# Reading a nanobody interface, one substitution at a time

The target is a DUF523 domain-containing protein: MKKILVSSCLLGAPVRYDGKGQELAHPQITTWQLQGRIMPLCPEVAGGLPIPRAPAEIRHGKVITNDDEDVTAAFRLGAKKALQLCMSHNIRFALLKESSPSCGRNTIYDGSHQGIKVAGMGLTAALLEQNGIKVFSEIQMPALLKALAAC

The starting nanobody binder, numbered sequentially along its chain, is: QVQLQESGGGLVQAGSSLRLACAATGSFNINMVMGWYRQAPGKQRGMVAIIDNDGEIAYADSVKGRFTISRDNAKNTVYLQMNSLKPEDTATYYCHAGNEGYLLPPAGAYEYWGQGTQVTVSS

Modelled complex:
């Protein structure tokens, strides 16, 4: 069976910037876990960012923390690790956390650190899409399931 | 488990150099991104430099041109060469490794930290 890259926080891993998870309560996740289909990754942690860490948002192609530190290079390293994992395991589909500066598929925060969302993709989501891996967020489960069935 | 052991800290005058080392032991995965973070009293912990196994590097802006990170994969050791030290570089320096491949809960660690080494730069 083909594996699926899944953001670790959606599996309950305590890897978010605040040290918490964001477990997705969806029966399909349990099915995929039982089938051994899940390849978990937190690109921010894989890129060398600590837990916890200052929250960061994308602004003009850079990733900037709420205390004005530029962490773009760590996010790019994490995106590279995610792509390398996909290539080495022939992974063509990813389920990533919406609105993350690494993983957001449809929305990101606007860089103001004021809770304002805009259309856009995180660095990992964008790199995977550019390399032919289809990225979905947790708000797009029906579309992901349809895409998986068409293979 | 992975253990990270820092060495090389100390008290120096401004303009001096120090070299920090961090040796990883245990079940270390060579694909982990390693790096240095520092924390001064009253400040948040901040990135200094990170390096992956194929030599890609990032530096904080405040240390570019003065600090050099390097990695010896055969010894599972990263180094931080700190030149032209300033009083602002005074901090506890921590070695960090981010686990590239982690285990689903409940097993596995997502990152590892050293215990820290003090660097003090007097004017």
């Amino acid at each position: 069976m083909k594996k699926i890259l899944v953001s670790s926080c959606l599996l309950g891993a305590p890897v978010r910037y605040d040290g918490k998870g964001q477990e997705l309560a969806h029966p399909q996740i349990t099915t995929w876990q039982l089938q051994g289909r899940i390849m978990p990754l937190c690109p921010e942690v894989a890129g060398g960012l600590p837990i916890p860490r200052a929250p960061a948002e994308i602004r003009h192609g850079k990733v900037i923390t709420n205390d004005d530190e530029d962490v773009t290079a760590a996010f790019r390293l994490g995106a590279k690790k995610a792509l390398q994992l996909c290539m080495s395991h022939n992974i063509r589909f990813a389920l990533l956390k919406e609105s993350s500066p690494s993983c957001g598929r449809n929305t990101i925060y606007d860089g103001s650190h004021q809770g304002i969302k805009v259309a856009g993709m995180g660095l990992t989501a964008a790199l995977l899409e550019q390399n032919g891996i289809k990225v979905f967020s947790e708000i797009q489960m029906p579309a992901l399931l349809k895409a998986l069935a068409a293979c | 488990q992975v253990q990270l052991q820092e060495s090389g800290g100390g008290l120096v005058q401004a303009g001096s150099s120090l070299r920090l080392a961090c040796a990883a032991t245990g079940s270390f995965n060579i694909n982990m991104v390693m790096g240095w973070y520092r924390q001064a009293p009253g400040k948040q912990r901040g990135m200094v430099a990170i390096i992956d196994n194929d030599g890609e590097i990032a530096y904080a802006d405040s240390v570019k041109g003065r600090f050099t990170i390097s990695r010896d994969n055969a010894k599972n050791t990263v180094y931080l060469q700190m030149n032209s030290l300033k009083p602002e570089d005074t901090a506890t320096y921590y070695c960090h490794a981010g686990n590239e491949g982690y285990l689903l809960p409940p097993a596995g660690a997502y990152e590892y930290w050293g215990q820290g080494t003090q660097v003090t730069v007097s004017s």

All structures and binding outcomes here are computed predictions, not measurements.

## 1. E100R

Q: Binder E100, in CDR3, only grazes target L41 and A46. Should E100R be expected to bind worse than the starting design?

A: Yes, worse, by prediction. R100 lies near target K81, suggesting charge repulsion, and binder N31 loses its backbone hydrogen bond to that lysine.

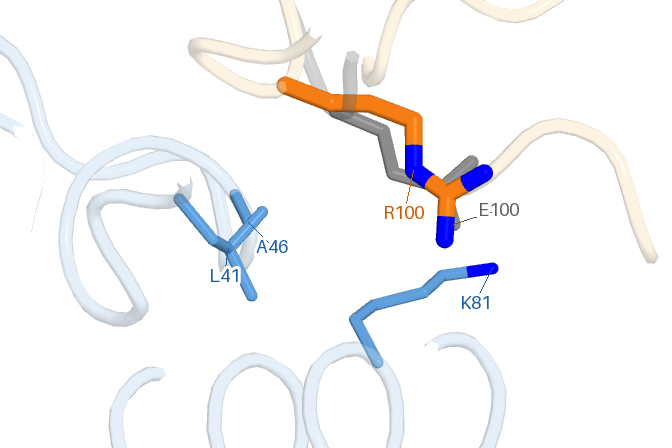
E100R, with the old side chain gray, the new one orange, and target L41, A46 and K81 blue. In every panel, a dashed line is a polar contact in that particular model; only those that persist from model to model count as bonds in the text.

## 2. A107E

Q: Binder A107, in CDR3, has no lasting target contact. Is A107E predicted to strengthen or weaken binding?

A: Neither; predicted binding stays about the same. Glutamate finds no steady partner either, which probably explains why. A107 stays.

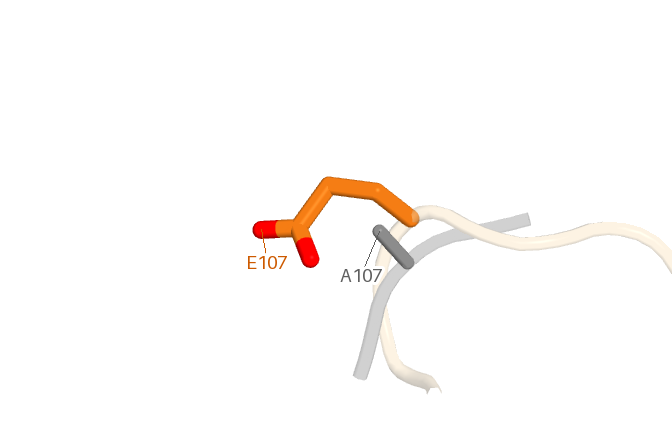
A107E, with no target residue near enough to draw.

## 3. I50Y

Q: Binder I50, in CDR2, rests against A74 and L77 on a target helix. Does I50Y hold the target more firmly in the model?

A: No, far less firmly, and the model cannot place the binder reliably. Tyrosine may be too bulky to fit against this helix.

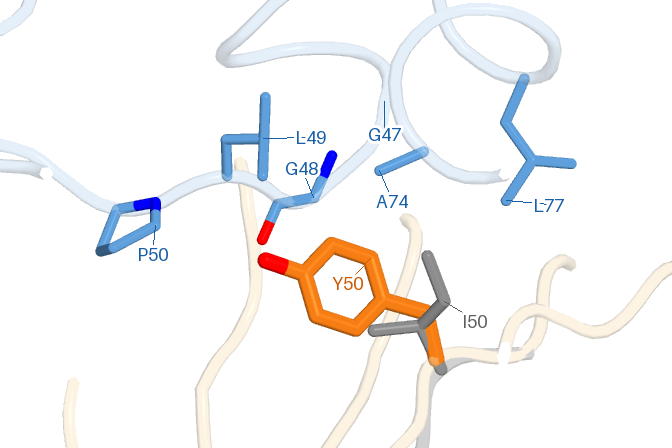
I50Y with target G47 to P50, A74 and L77.

## 4. E111W

Q: Binder E111, in CDR3, lies against target P50 and I51 and hydrogen-bonds to the I51 backbone. What does E111W do to predicted binding strength?

A: Predicted strength falls sharply, and no dependable pose emerges. Tryptophan cannot accept a hydrogen bond as glutamate does, and its rings may crowd the target loop.

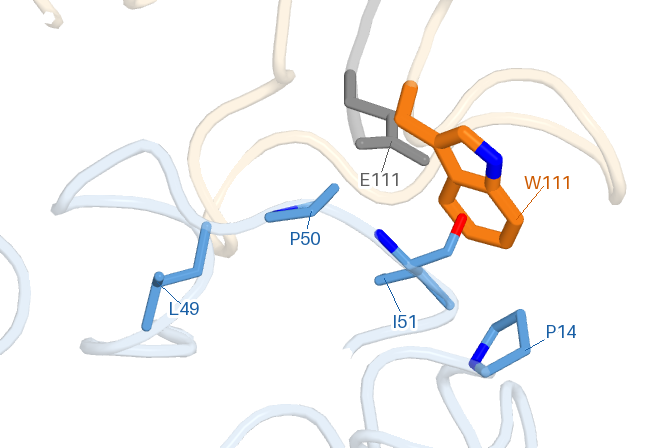
E111W with target P14, L49, P50 and I51.

## 5. E56R

Q: Binder E56, in CDR2, touches target L77 and K80 and forms a salt bridge with the latter. Is E56R worth pursuing?

A: No, it is predicted to bind far worse. Its placement is uncertain, but arginine likely turns attraction to K80 into repulsion.

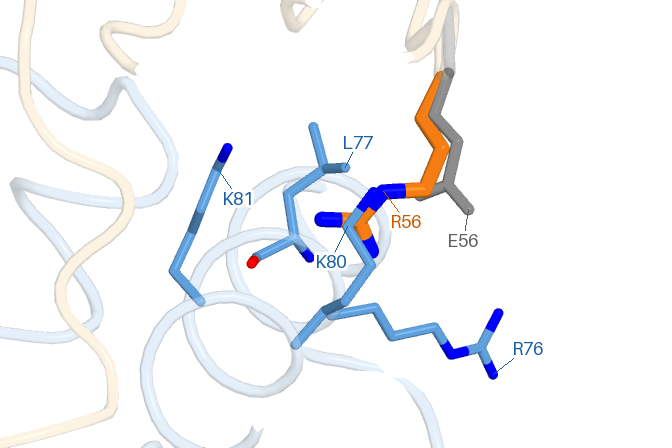
E56R laid onto the earlier design's pose, with target R76, L77, K80 and K81.

## 6. Y102W

Q: Binder Y102, in CDR3, leans on target L41. What outcome is expected from Y102W?

A: Binding is likely comparable, by prediction, so Y102 stays. W102 meets target M39, L85 and H89 instead, while binder P105 leaves target A13. The gains and losses may cancel.

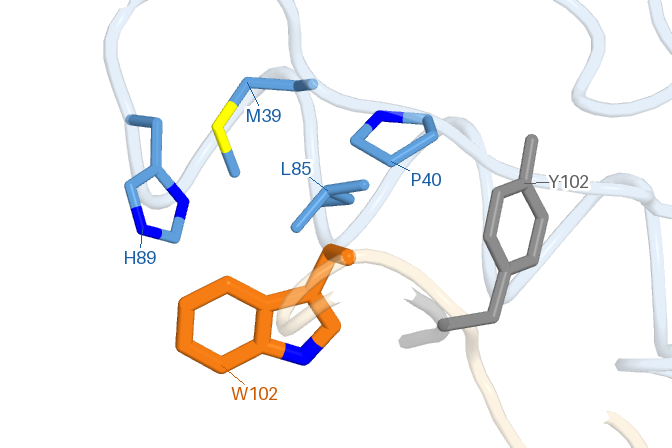
Y102W with target M39, P40, L85 and H89, the old binder laid onto the new pose.

## 7. V33I

Q: Binder V33, in CDR1, sits against target G47 and G48. Should V33I be expected to bind worse than the best design so far, still the starting one?

A: Yes, predicted binding is worse. I33 keeps only G48, and binder N31 and I50 lose target K81 and A74, respectively. Glycines allow a close approach, which the extra carbon may obstruct.

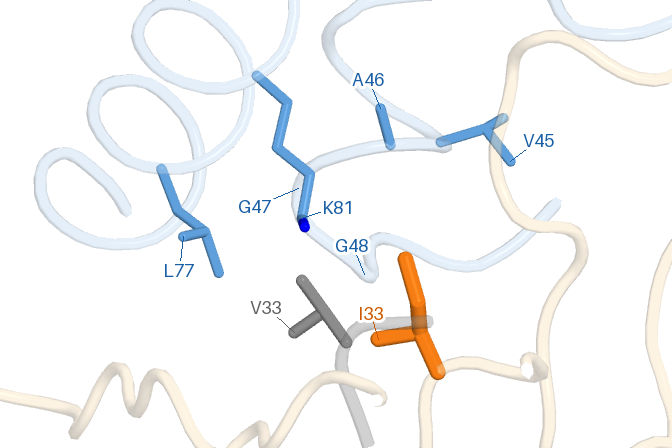
V33I with target V45 to G48, L77 and K81.

## 8. Y102F

Q: Y102F removes the hydroxyl from the binder ring touching target L41. Is it predicted to strengthen or weaken binding?

A: Neither; the prediction is about the same, and Y102 stays. F102 contacts target M39 instead. Together with Y102W, this suggests that the site tolerates different aromatic rings.

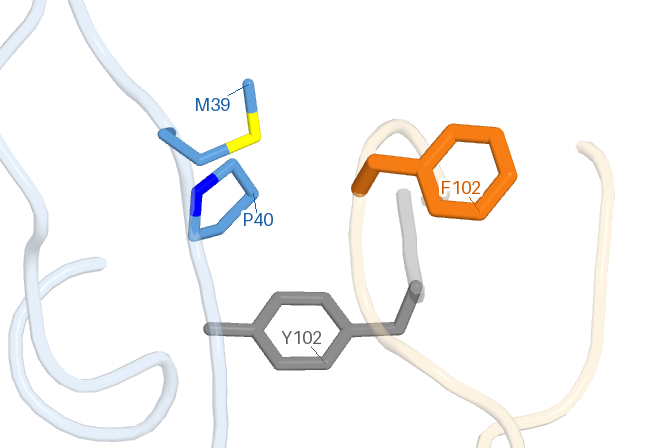
Y102F with target M39 and P40, the old binder laid onto the new pose.

## 9. E56D

Q: E56D shortens the binder side chain that touches target L77 and pairs with K80. Is the target held more firmly in the model?

A: Yes, more firmly, as modelled, and this variant becomes the best design so far. D56 gives up its packing but keeps the K80 salt bridge. Binder D54 gains a hydrogen bond to target Q84, and binder A58 meets target A74. The shorter acid may let CDR2 settle against the helix, even though binder D61 now nears the like charge of target D70.

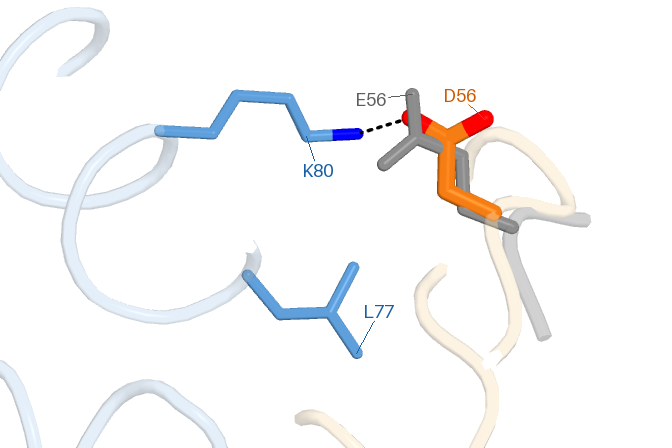
E56D with target L77 and K80.

## 10. E111D

Q: With E56D carried forward, binder E111 still touches target P50 and I51 and bonds to the I51 backbone. How does E111D affect predicted binding strength?

A: Predicted strength decreases. D111 keeps the hydrogen bond but loses the packing, so glutamate's extra length seems to matter. Binder D52 and D54 also move their salt bridges from target K80 to K81.

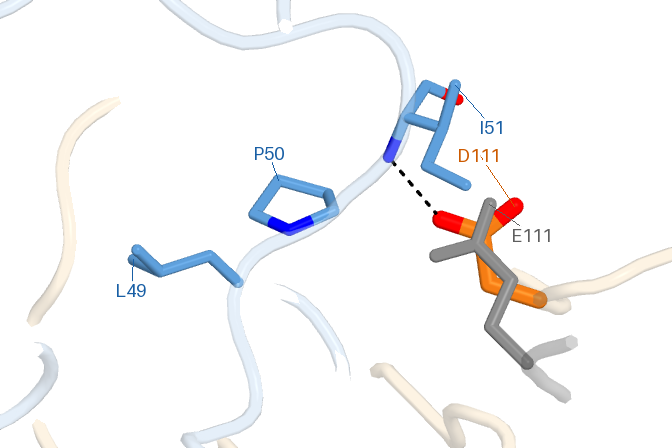
E111D with target L49, P50 and I51.

## 11. E111W with D56 present

Q: Is E111W worth pursuing in the E56D design, where binder E111 engages target P50 and I51?

A: No, predicted binding is again far worse, with no trustworthy pose. The substitution in CDR2 apparently does not make up for a bulky ring here.

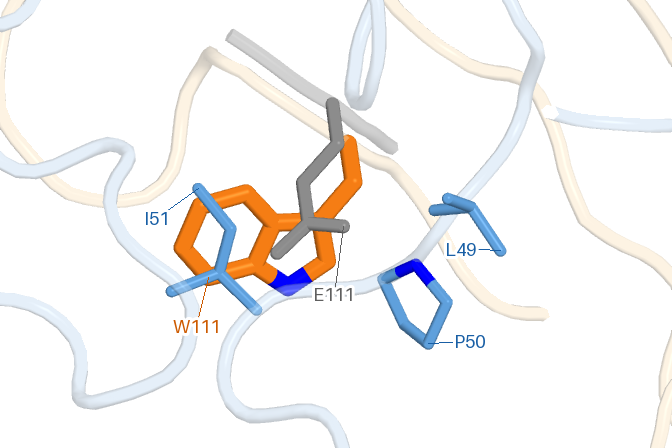
E111W with target L49, P50 and I51.

## 12. V33I with D56 present

Q: Binder V33 still rests on target G47 and G48. What is expected of V33I in the E56D design?

A: Binding is expected to be impaired. I33 touches both glycines this time, but binder H96 loses its hydrogen bond to the G48 backbone, and binder A58 leaves target A74. Again, added bulk seems to disturb other contacts.

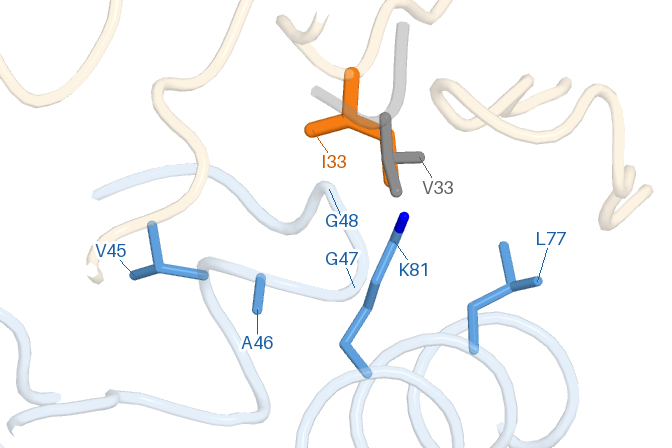
V33I with target V45 to G48, L77 and K81.

## 13. N99L

Q: Binder N99, in CDR3, just brushes target V45 and A46. Should N99L be expected to bind worse than the best design so far?

A: Yes, the prediction is worse. L99 only skims V45, which explains little. Binder V33 loses target G47 and binder A58 loses target A74, so the effect may be indirect, through loop shape.

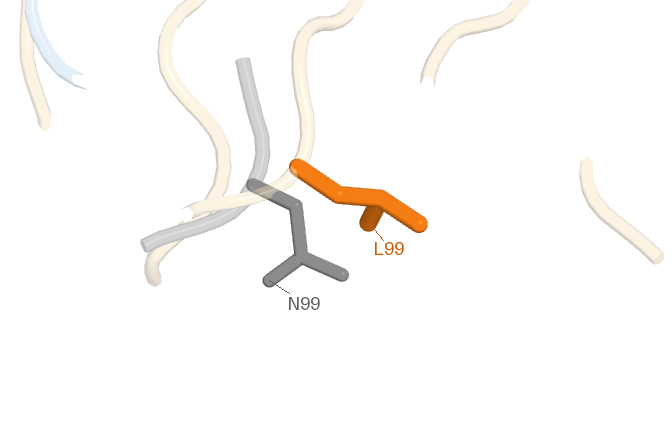
N99L, with no target residue near enough to draw.

## 14. E111V

Q: Binder E111 touches target P50 and I51 and bonds to the latter's backbone. Is E111V predicted to strengthen or weaken binding?

A: It is predicted to weaken it. V111 touches I51 but loses P50 and the hydrogen bond. Of the residues tried here, only glutamate appears to supply both packing and bonding.

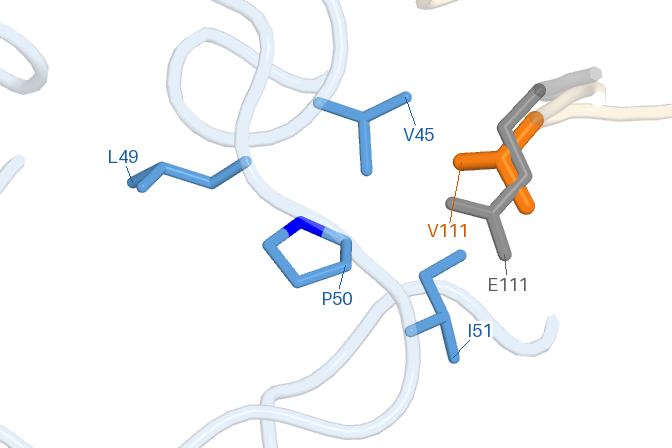
E111V with target V45, L49, P50 and I51.

## 15. V33P

Q: V33P puts proline where the binder meets target G47 and G48. Is the target held more firmly in the model?

A: Yes, more firmly, as modelled, and the substitution is kept. P33 retains both glycines and binder D52 gains packing against target K81, although binder E100 loses its salt bridge to that lysine. Compact proline may fit where isoleucine crowds, and may also stiffen CDR1.

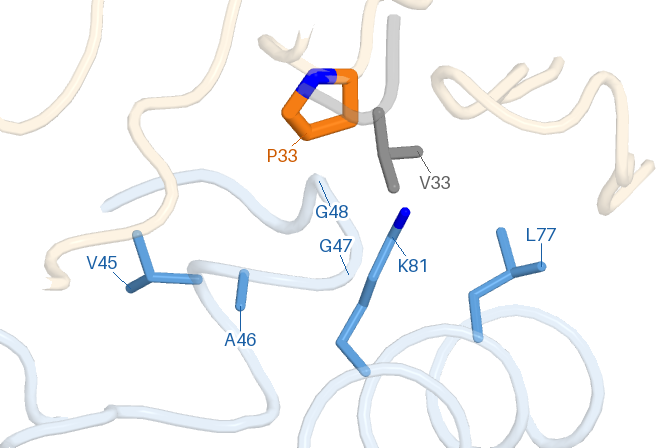
V33P with target V45 to G48, L77 and K81.

## What the target wants

The best design overall carries V33P and E56D: QVQLQESGGGLVQAGSSLRLACAATGSFNINMPMGWYRQAPGKQRGMVAIIDNDGDIAYADSVKGRFTISRDNAKNTVYLQMNSLKPEDTATYYCHAGNEGYLLPPAGAYEYWGQGTQVTVSS

It is predicted to bind far better than the start, and its interface is modelled with confidence.

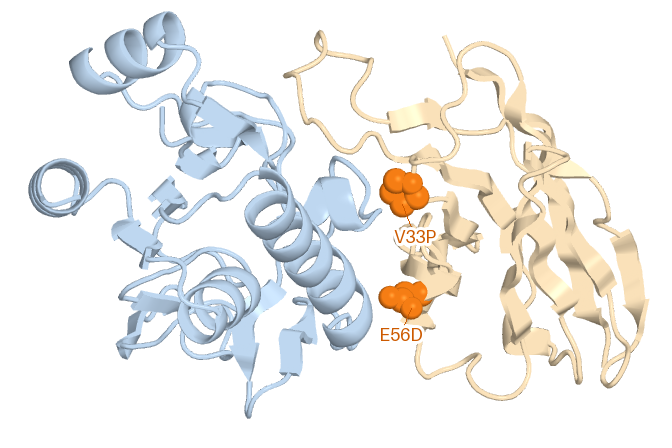
The final complex, target pale blue and binder pale orange, with the V33P and E56D side chains as orange spheres.

At the target helix, the predictions favor short acids in CDR2. Binder D52, D54 and D56 pair with target K80, and the first two also with K81. Nearby, binder I50 and A58 offer modest nonpolar surfaces to target L77, A73 and A74.

Along target G47 to I51, they favor a close fit and hydrogen bonds to the backbone: compact proline at binder position 33 and glutamate at 111. Binder Y37 and H96 bond to the target G48 backbone and join binder W113 around target P50, while binder L104 meets target P40 and binder Y110 covers target A13 to V15. No variant tests these five positions.

Binder position 102 accepts each aromatic tried, and 107 tolerates glutamate. The predictions disfavor arginine at binder positions 56 and 100, near the target lysines, as well as added bulk at 33, 50 or 111, a shorter side chain at 111, and leucine at 99.